Engineer: The target is flagellar assembly factor FliW from Acidobacteriota: MTPEPANPPDFTAESPDGIQVTFPKGLLGFEKLSAFLLFEPKDGYPLKFLQSTENPDVSFICIDPVTVKRDYQVPLTQEEAEALGLEAPEDALILTLVVVPENPQHMTTNLAGPIIINVRTRKGRQIILSSETYPLRCPILLQD

The starting minibinder is: QKEEIAMTVKVEMADLSKEEVDELILKQLPFFLRMVGLTQEEQRRNAERVNREVVKALAAGLVNQ

This is the structural model for those sequences.
């Protein structure tokens, strides 16, 4: 008797390459999807992958935004921190979504809509920054 | 109207130059585009959909002052 192949085990059970994350309110535009896998492959820095486990056609390439803006910070309201169960800022992972156009040299990330994940509670939430200092289409790669 | 800020989160950058980070990004990107079987266009459309909703949320916040 041989074991059946299952969903990749490194996505479902405390693997070093991925964790399950719940977004109780989903992402903007995808509010009905709450269950995701955050995948961080070996040597994938600074990119990560966010895959819906409810809809296989919905996935996102994410980046650590400090790679494009070194002083990047996300202020959280009390309500946002409580929704994440976030007791210390060190428990938060920050991601921003990547848009990859036909020419990848022009890829951008949205610094105005970061995703915060509490690595202890495994809860995630998209935060909307109300400052005009956070561009929606920040170039990722060095220009010139 | 504005809620008080309870905490600020940030992440420290790895000890790499920007050129080194960009090389890693370009090296890894084809793997990420292929990993789930999605086309580059489909990945782009999903991310753009979220971006449009962020724009709508910002506009609604500015209008509802």
């Amino acid at each position: 008797m041989t074991p059946e192949p299952a969903n990749p085990p490194d996505f479902t059970a405390e693997s070093p390459d991925g964790i399950q994350v719940t977004f109780p309110k989903g992402l903007l535009g995808f509010e009905k999807l709450s269950a995701f896998l955050l995948f961080e492959p070996k040597d994938g820095y600074p990119l990560k992958f966010l895959q819906s486990t409810e809809n296989p056609d919905v996935s996102f390439i994410c980046i650590d935004p400090v790679t494009v803006k070194r002083d990047y910070q996300v202020p959280l309201t009390q309500e946002e921190a409580e929704a994440l169960g976030l007791e210390a800022p060190e428990d938060a992972l920050i991601l921003t979504l990547v848009v990859v156009p036909e020419n990848p040299q022009h890829m951008t990330t949205n610094l105005a809509g970061p995703i915060i994940i509490n690595v202890r509670t495994r809860k995630g939430r998209q935060i909307i920054l109300s400052s005009e200092t956070y561009p929606l289409r920040c170039p990722i790669l060095l220009q010139d | 109207q504005k809620e008080e800020i309870a905490m600020t989160v940030k992440v420290e950058m790895a000890d790499l130059s920007k050129e080194e980070v960009d090389e890693l990004i370009l090296k890894q990107l084809p793997f990420f585009l292929r990993m789930v079987g999605l086309t580059q266009e489909e990945q782009r459309r999903n991310a753009e959909r979220v971006n449009r909703e962020v724009v709508k949320a910002l506009a609604a916040g500015l209008v509802n002052q």

All structures and binding outcomes here are computed predictions, not laboratory measurements.

The first swap is M7R. Met7, in the binder's strand, lies against target Leu76, Leu86 and Pro89. What happens?

Analyst: The model finds binding about as likely as before, so the starting design remains the template, the best so far. Arginine keeps the backbone hydrogen bond with target Leu76, meets Ala81 and bonds to the Leu86 backbone, perhaps offsetting the lost nonpolar contacts.

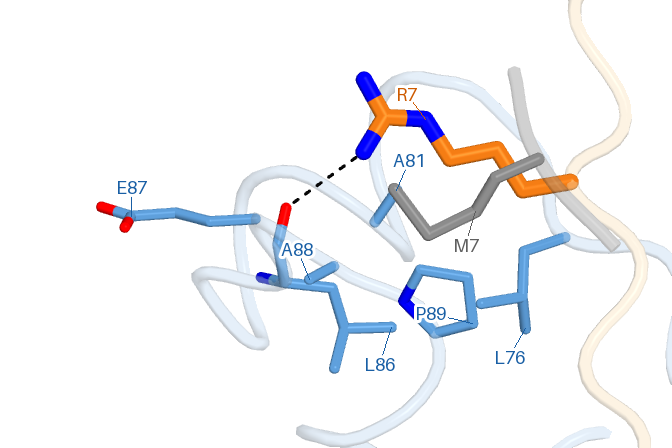
M7R near target Leu76, Ala81 and Leu86, with the old side chain gray, the new one orange and target residues blue. Each close-up shows one of several predicted models, with close polar atoms joined by dashes; the discussion ignores those that don't recur across predictions.

Engineer: Binder Val9 pairs its backbone with target Val74 and touches Pro89, Ala92 and Ile94. What about V9N?

Analyst: Predicted binding hardly changes. Asparagine hydrogen-bonds to target Asp64 and the Ile94 backbone, while the strand loses its pairing with Val74 and Leu76. One arrangement seems to substitute for the other.

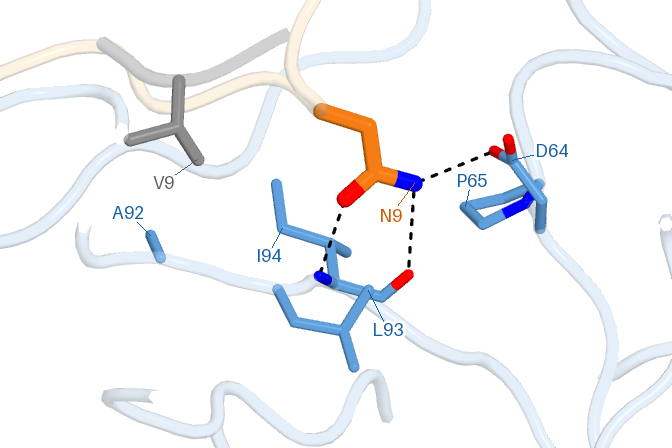
V9N near target Asp64 and Ile94, with the old binder overlaid on the new pose.

Engineer: In the binder's second helix, Gln40 touches target Val100 and bonds to the Pro101 backbone. How does Q40R fare?

Analyst: It is no more or less likely to bind, by the model. Arginine bonds to the backbone of target Glu102 instead, apparently an even trade.

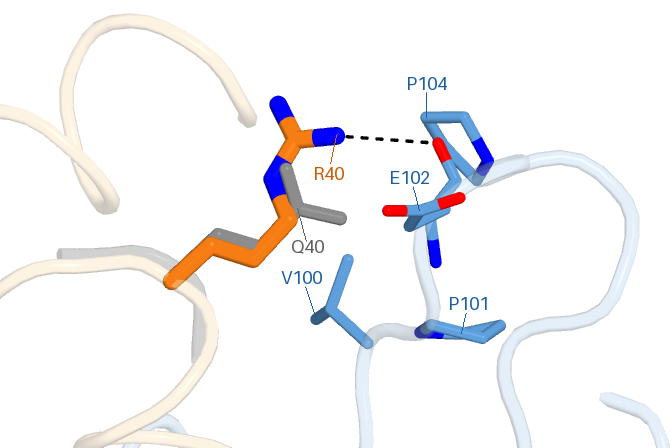
Q40R beside target Val100, Pro101 and Glu102.

Engineer: Next come E4G, E19D, L33V and E53D together. Binder Glu4 grazes target Leu76 through Gln78, while binder Glu19, Leu33 and Glu53 meet target Leu142, Ile61 and Leu28, respectively.

Analyst: This variant is less likely to bind, by the model. Binder Gly4 stays peripheral, Asp19 only brushes target Leu142, and binder Val33 loses target Ile61. Binder Asp53 keeps target Leu28 and bonds to the Gly29 backbone, but sits near Glu31. Lost packing and charge repulsion could both contribute.

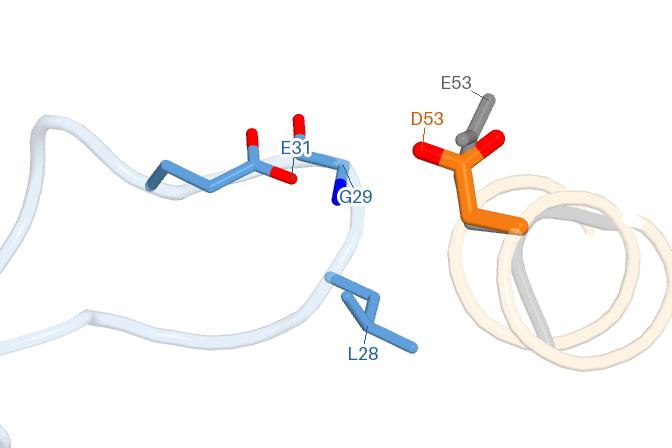
E53D near target Leu28, Gly29 and Glu31.

Engineer: Lys18, in the binder's first helix, bonds to the backbone of target Ile140 and rests on Leu142. And K18R?

Analyst: The predicted chance of binding holds steady. Arginine makes the same contacts, as might be expected of another long, positive side chain.

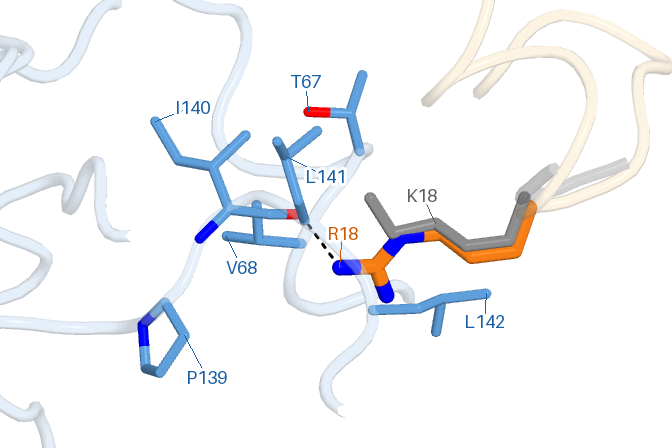
K18R beside target Ile140 and Leu142.

Engineer: Leu58, late in the binder's second helix, leans on target Ile128. What does L58I do?

Analyst: It makes binding more likely, by the model, and this variant becomes the template. Isoleucine keeps target Ile128 and adds Ser131. Its branch lies closer to the backbone, which may fit this surface better. Farther away, binder Val11 gains contact with target Val66.

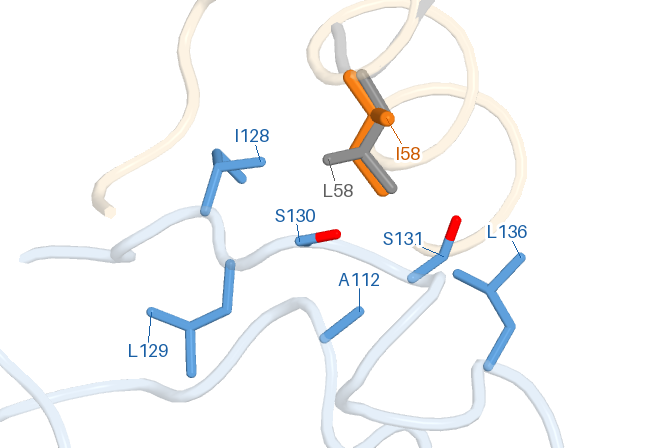
L58I against target Ile128 and Ser131.

Engineer: On that template, what about K10T? Binder Lys10 sits in a loop against target Gln73.

Analyst: The model sees no real difference. Threonine also touches Gln73, suggesting that this contact needs neither length nor charge.

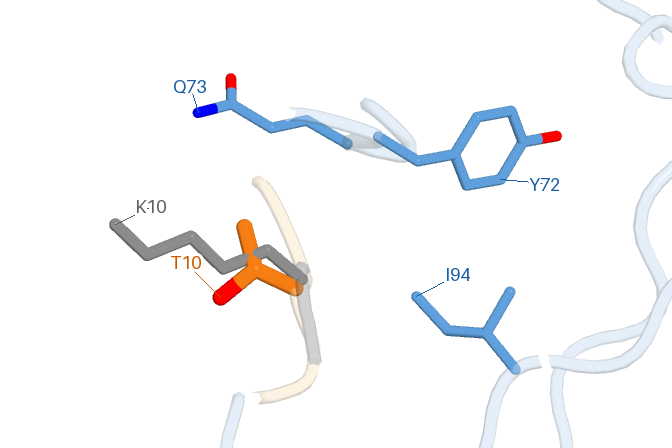
K10T beside target Gln73.

Engineer: Val36, in the loop between the binder's helices, touches target Phe49. How does V36S turn out?

Analyst: By the model, the variant is more likely to bind, so V36S joins L58I in the template. Serine still touches Phe49, and the contacts don't explain the gain. A small polar residue may suit the turn itself.

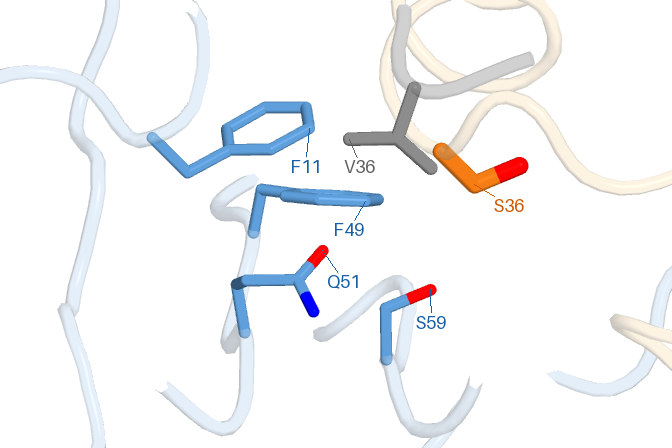
V36S near target Phe49, Gln51 and Ser59.

Engineer: K18E reverses the charge where binder Lys18 meets target Ile140 and Leu142. What follows?

Analyst: Binding is predicted to be about equally likely. Glutamate keeps Leu142 but loses the hydrogen bond to Ile140, so that bond appears dispensable.

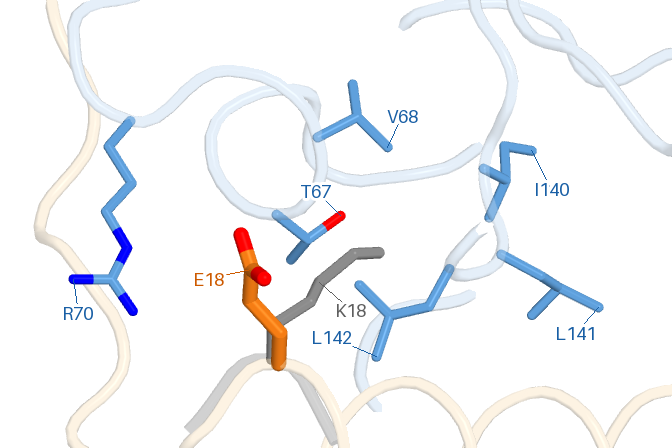
K18E near target Ile140 and Leu142.

Engineer: Val55, in the binder's second helix, contacts target Leu136. What about V55E?

Analyst: It comes out level in the model and is not kept. Glutamate still meets Leu136, probably through the nonpolar stem of its side chain. Neighboring binder Val54 trades target Ile128 for Leu136.

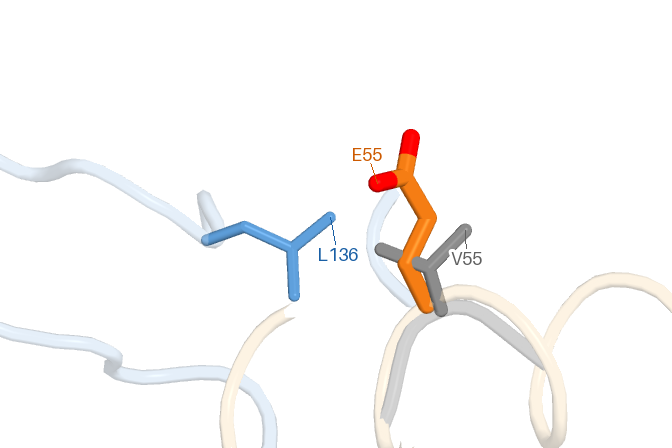
V55E against target Leu136.

Engineer: Now K10R, L26M, S36K and Q40A. In that order, the old binder residues contact target Gln73, Leu141, Phe49 and the Pro101 backbone.

Analyst: Together they make binding less likely, by the model. Binder Arg10, Met26 and Lys36 keep those partners, and Met26 adds target Pro104, but binder Ala40 loses its hydrogen bond. That loss, or a long charged residue beside target Phe49, might be responsible, though neither is isolated.

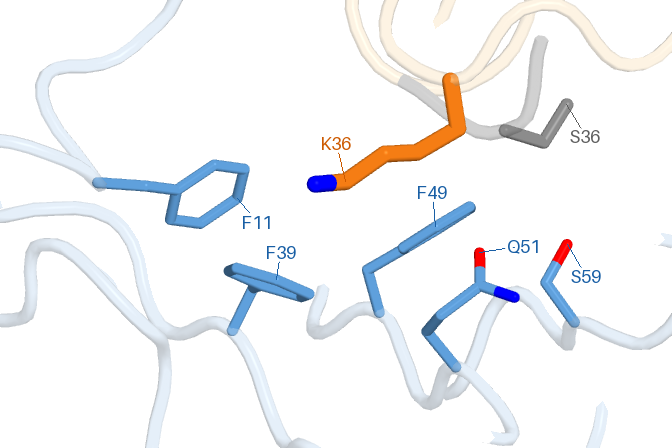
S36K near target Phe11, Phe39 and Phe49.

Engineer: Then E3G, E4P, M13A and V55E. Binder Glu3 hydrogen-bonds to target Thr77, and binder Glu4 skims Thr77 and Gln78. Binder Met13 touches target Val66 and Thr67, and binder Val55 meets target Leu136.

Analyst: The model rates this variant more likely to bind, and all four swaps enter the template. Binder Gly3 and Pro4 make only glancing contact, while Ala13 and Glu55 retain target Val66 and Leu136, respectively. Binder Lys2 now reaches target Thr77 and forms a salt bridge with Glu80. Removing acidic residues may reposition the binder's N-terminus, but no swap can take sole credit, and V55E alone is neutral.

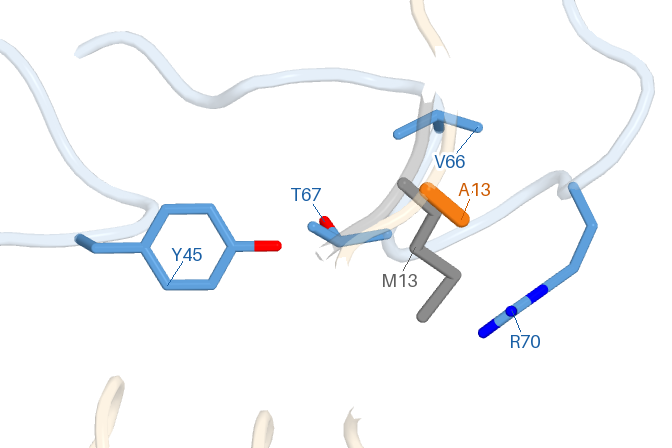
M13A near target Val66 and Thr67.

Engineer: What about F31E, R34E, S36T and V50L? Binder Phe31 rests on target Pro41, binder Arg34 grazes target Ala6, and binder Ser36 touches target Phe49. Binder Val50 sits among target Phe30, Phe60 and Leu97.

Analyst: Binding becomes less likely in the model. Binder Glu31 and Glu34 have no lasting target contact, Thr36 keeps its partner, and Leu50 adds target Leu27. Binder Ala14 and Leu16 also let go of target Tyr45. Leucine may crowd its pocket, or the added negative charge may be unfavorable, but the effects can't be separated.

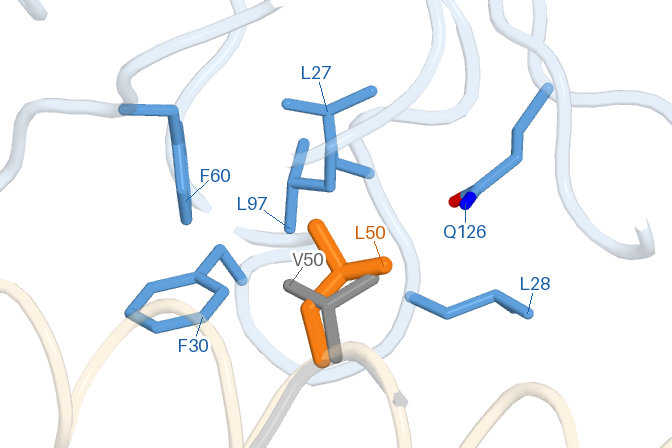
V50L among target Leu27, Phe30, Phe60 and Leu97.

Engineer: Consider K10S, K27Y, F31N and N51T. Binder Lys10 and Phe31 touch target Gln73 and Pro41, respectively. Binder Lys27 has no regular partner, and binder Asn51 hydrogen-bonds to target Asn110.

Analyst: The model puts this variant on a par with the template. Binder Ser10 keeps its contact, Tyr27 stays free, and Asn31 merely brushes target Ala6. Binder Thr51 exchanges target Asn110 for Leu136 and Arg137. The ring at position 31 seems expendable, at least in this combination.

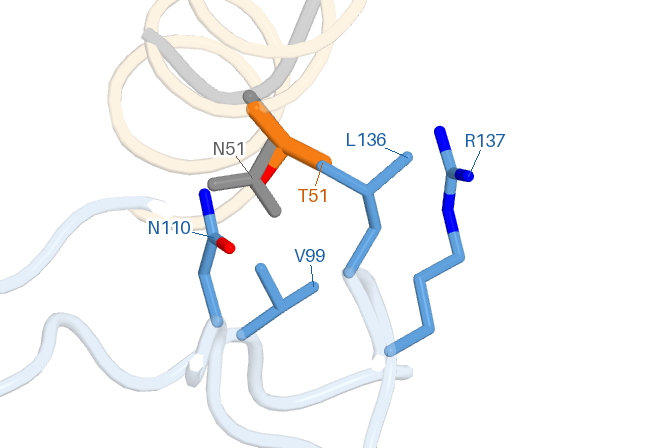
N51T near target Asn110, Leu136 and Arg137.

Engineer: Binder Ala14 lies in a loop against target Tyr45. What does A14K change?

Analyst: Little, as far as predicted binding goes. Lysine still touches Tyr45, suggesting room for a longer side chain, although binder Glu48 loses its salt bridge with target Arg137.

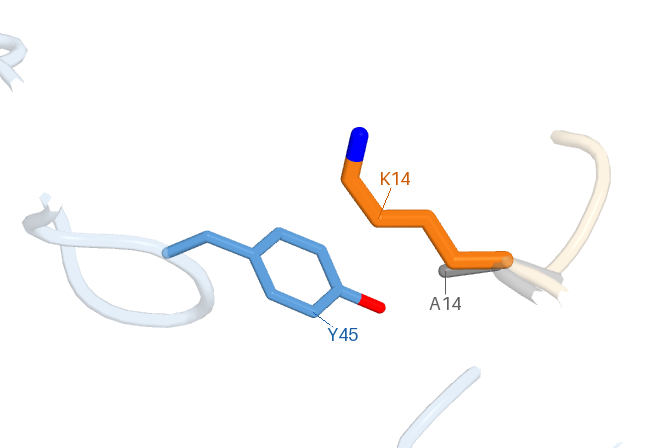
A14K beside target Tyr45.

Engineer: Next are P4Y, T8W, E19W and V54F. Binder Pro4 skims target Thr77 and Gln78, while binder Thr8 and Glu19 meet target Gln73 and Leu142, respectively. Binder Val54 nestles among target Ala112, Gly113, Ile128 and Leu136.

Analyst: This variant is far less likely to bind, by the model. Binder Tyr4 and Trp8 hold no stable contact, and Trp19 scarcely reaches its partner. Binder Phe54 keeps its neighbors and adds target Leu28. Binder Lys2 loses its salt bridge, and binder Ile5 leaves target Pro75 and Leu76. The added bulk plausibly disturbs the strand region, though no single ring can be blamed.

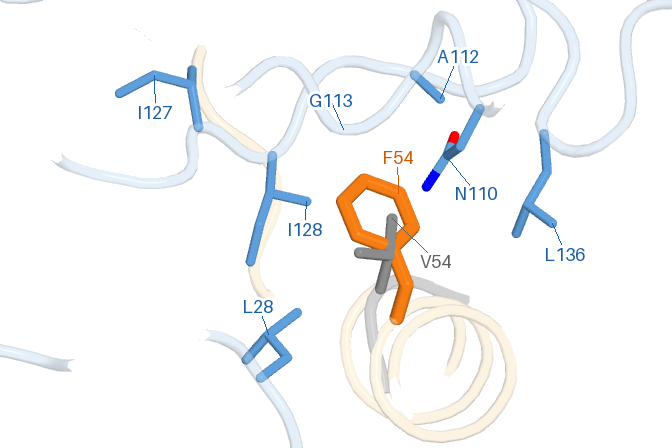
V54F among target Leu28, Ala112, Ile128 and Leu136.

Engineer: How about A6V, R34E, R44A and L62N? Binder Ala6 pairs with the backbone of target Leu76 and touches Gln78. Binder Arg44 lies on target Val99 and Pro101, while binder Arg34 and Leu62 graze target Ala6 and Ile128, respectively.

Analyst: The predicted likelihood of binding is essentially unchanged. Binder Val6 keeps the pairing and adds target Thr77. Binder Glu34 has no steady partner, and Ala44 and Asn62 touch only lightly. Backbone pairing can survive a side-chain change, which may explain the tolerance at position 6.

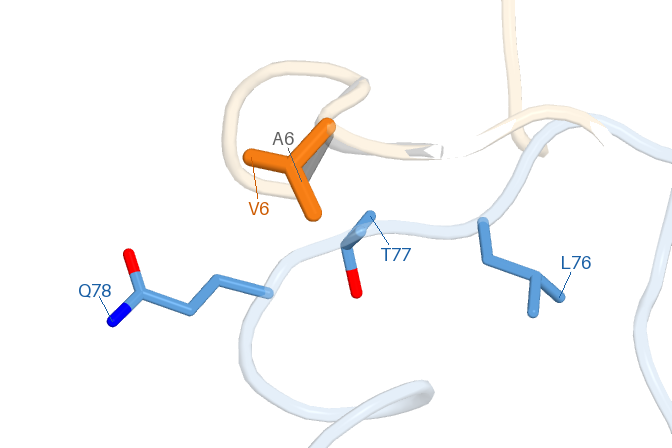
A6V along target Leu76, Thr77 and Gln78.

Engineer: Binder Glu19 touches target Leu142. What happens with E19K?

Analyst: The model calls it a tie. Lysine makes no lasting contact, so the one it gives up probably contributes little.

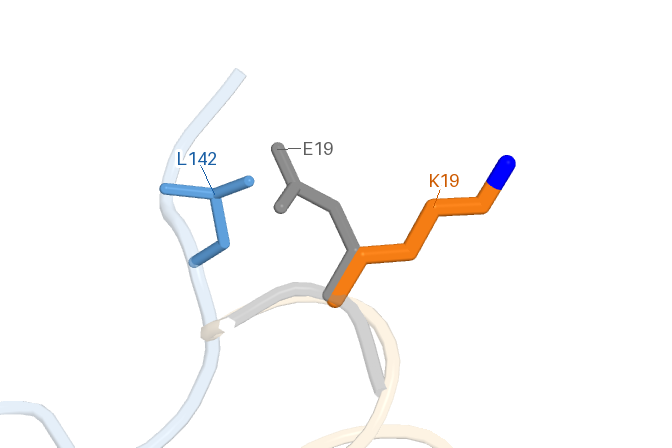
E19K near target Leu142.

Engineer: And K2H? Binder Lys2 touches target Thr77 and forms the salt bridge with Glu80.

Analyst: It is about as likely to bind, by the model, so the template stands. Histidine loses both contacts, while binder Glu55 gains a salt bridge with target Arg137. Either the original bridge matters little or changes elsewhere compensate.

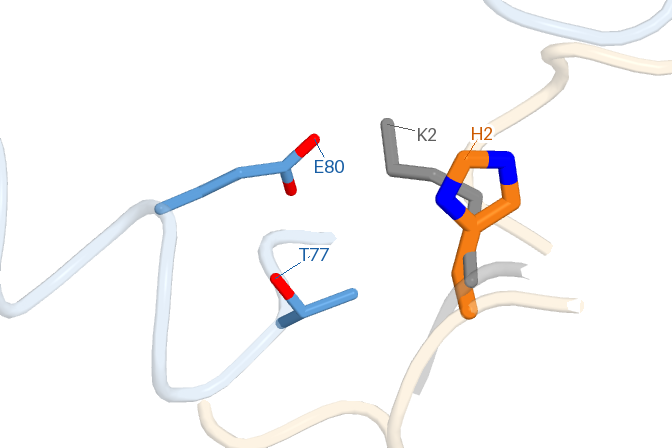
K2H near target Thr77 and Glu80.

Engineer: Which design ranks highest overall?

Analyst: The template carrying E3G, E4P, M13A, V36S, V55E and L58I. By the model, it is far more likely to bind than the start, and its interface is predicted with confidence. Its sequence is: QKGPIAMTVKVEAADLSKEEVDELILKQLPFFLRMSGLTQEEQRRNAERVNREVEKAIAAGLVNQ

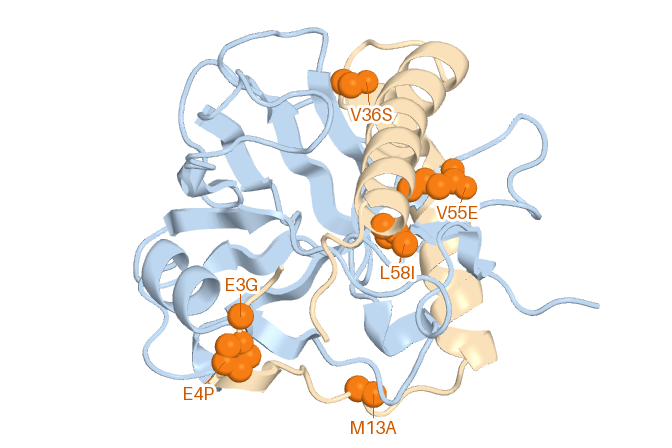
The final complex, with the target pale blue, the binder pale orange and side chains that differ from the start as orange spheres.

Engineer: What does this target want from a binder?

Analyst: The predictions favor a short strand and two helices with largely nonpolar contact faces. Binder Ala6, Met7 and Val9 form backbone bonds with target Leu76 and Val74, and each tolerates a different side chain. In the first helix, binder Ile25, Leu29, Phe32 and Leu33 cover a patch that includes target Pro46, Phe49, Ile61, Val100 and Met107. In the second, binder Val50 fits against target Phe30, Phe60 and Leu97, and binder Val54 against target Ala112, Ile128 and Leu136. The case for these helix residues rests on contacts and, for some, on grouped swaps.

The clearest predicted preferences are isoleucine at binder position 58, against target Ile128 and Ser131, and serine at 36, beside target Phe49. Binder Gly3, Pro4, Ala13 and Glu55 are favored as a set, while positions 10, 14, 18 and 19 accept changes of charge.

The predictions disfavor combinations that put large aromatics at binder positions 4, 8, 19 and 54, or that shorten Leu33 while placing aspartate at 53 near target Glu31. They also argue for caution with lysine at binder position 36 alongside alanine at 40, and with leucine at 50 alongside acidic residues at 31 and 34.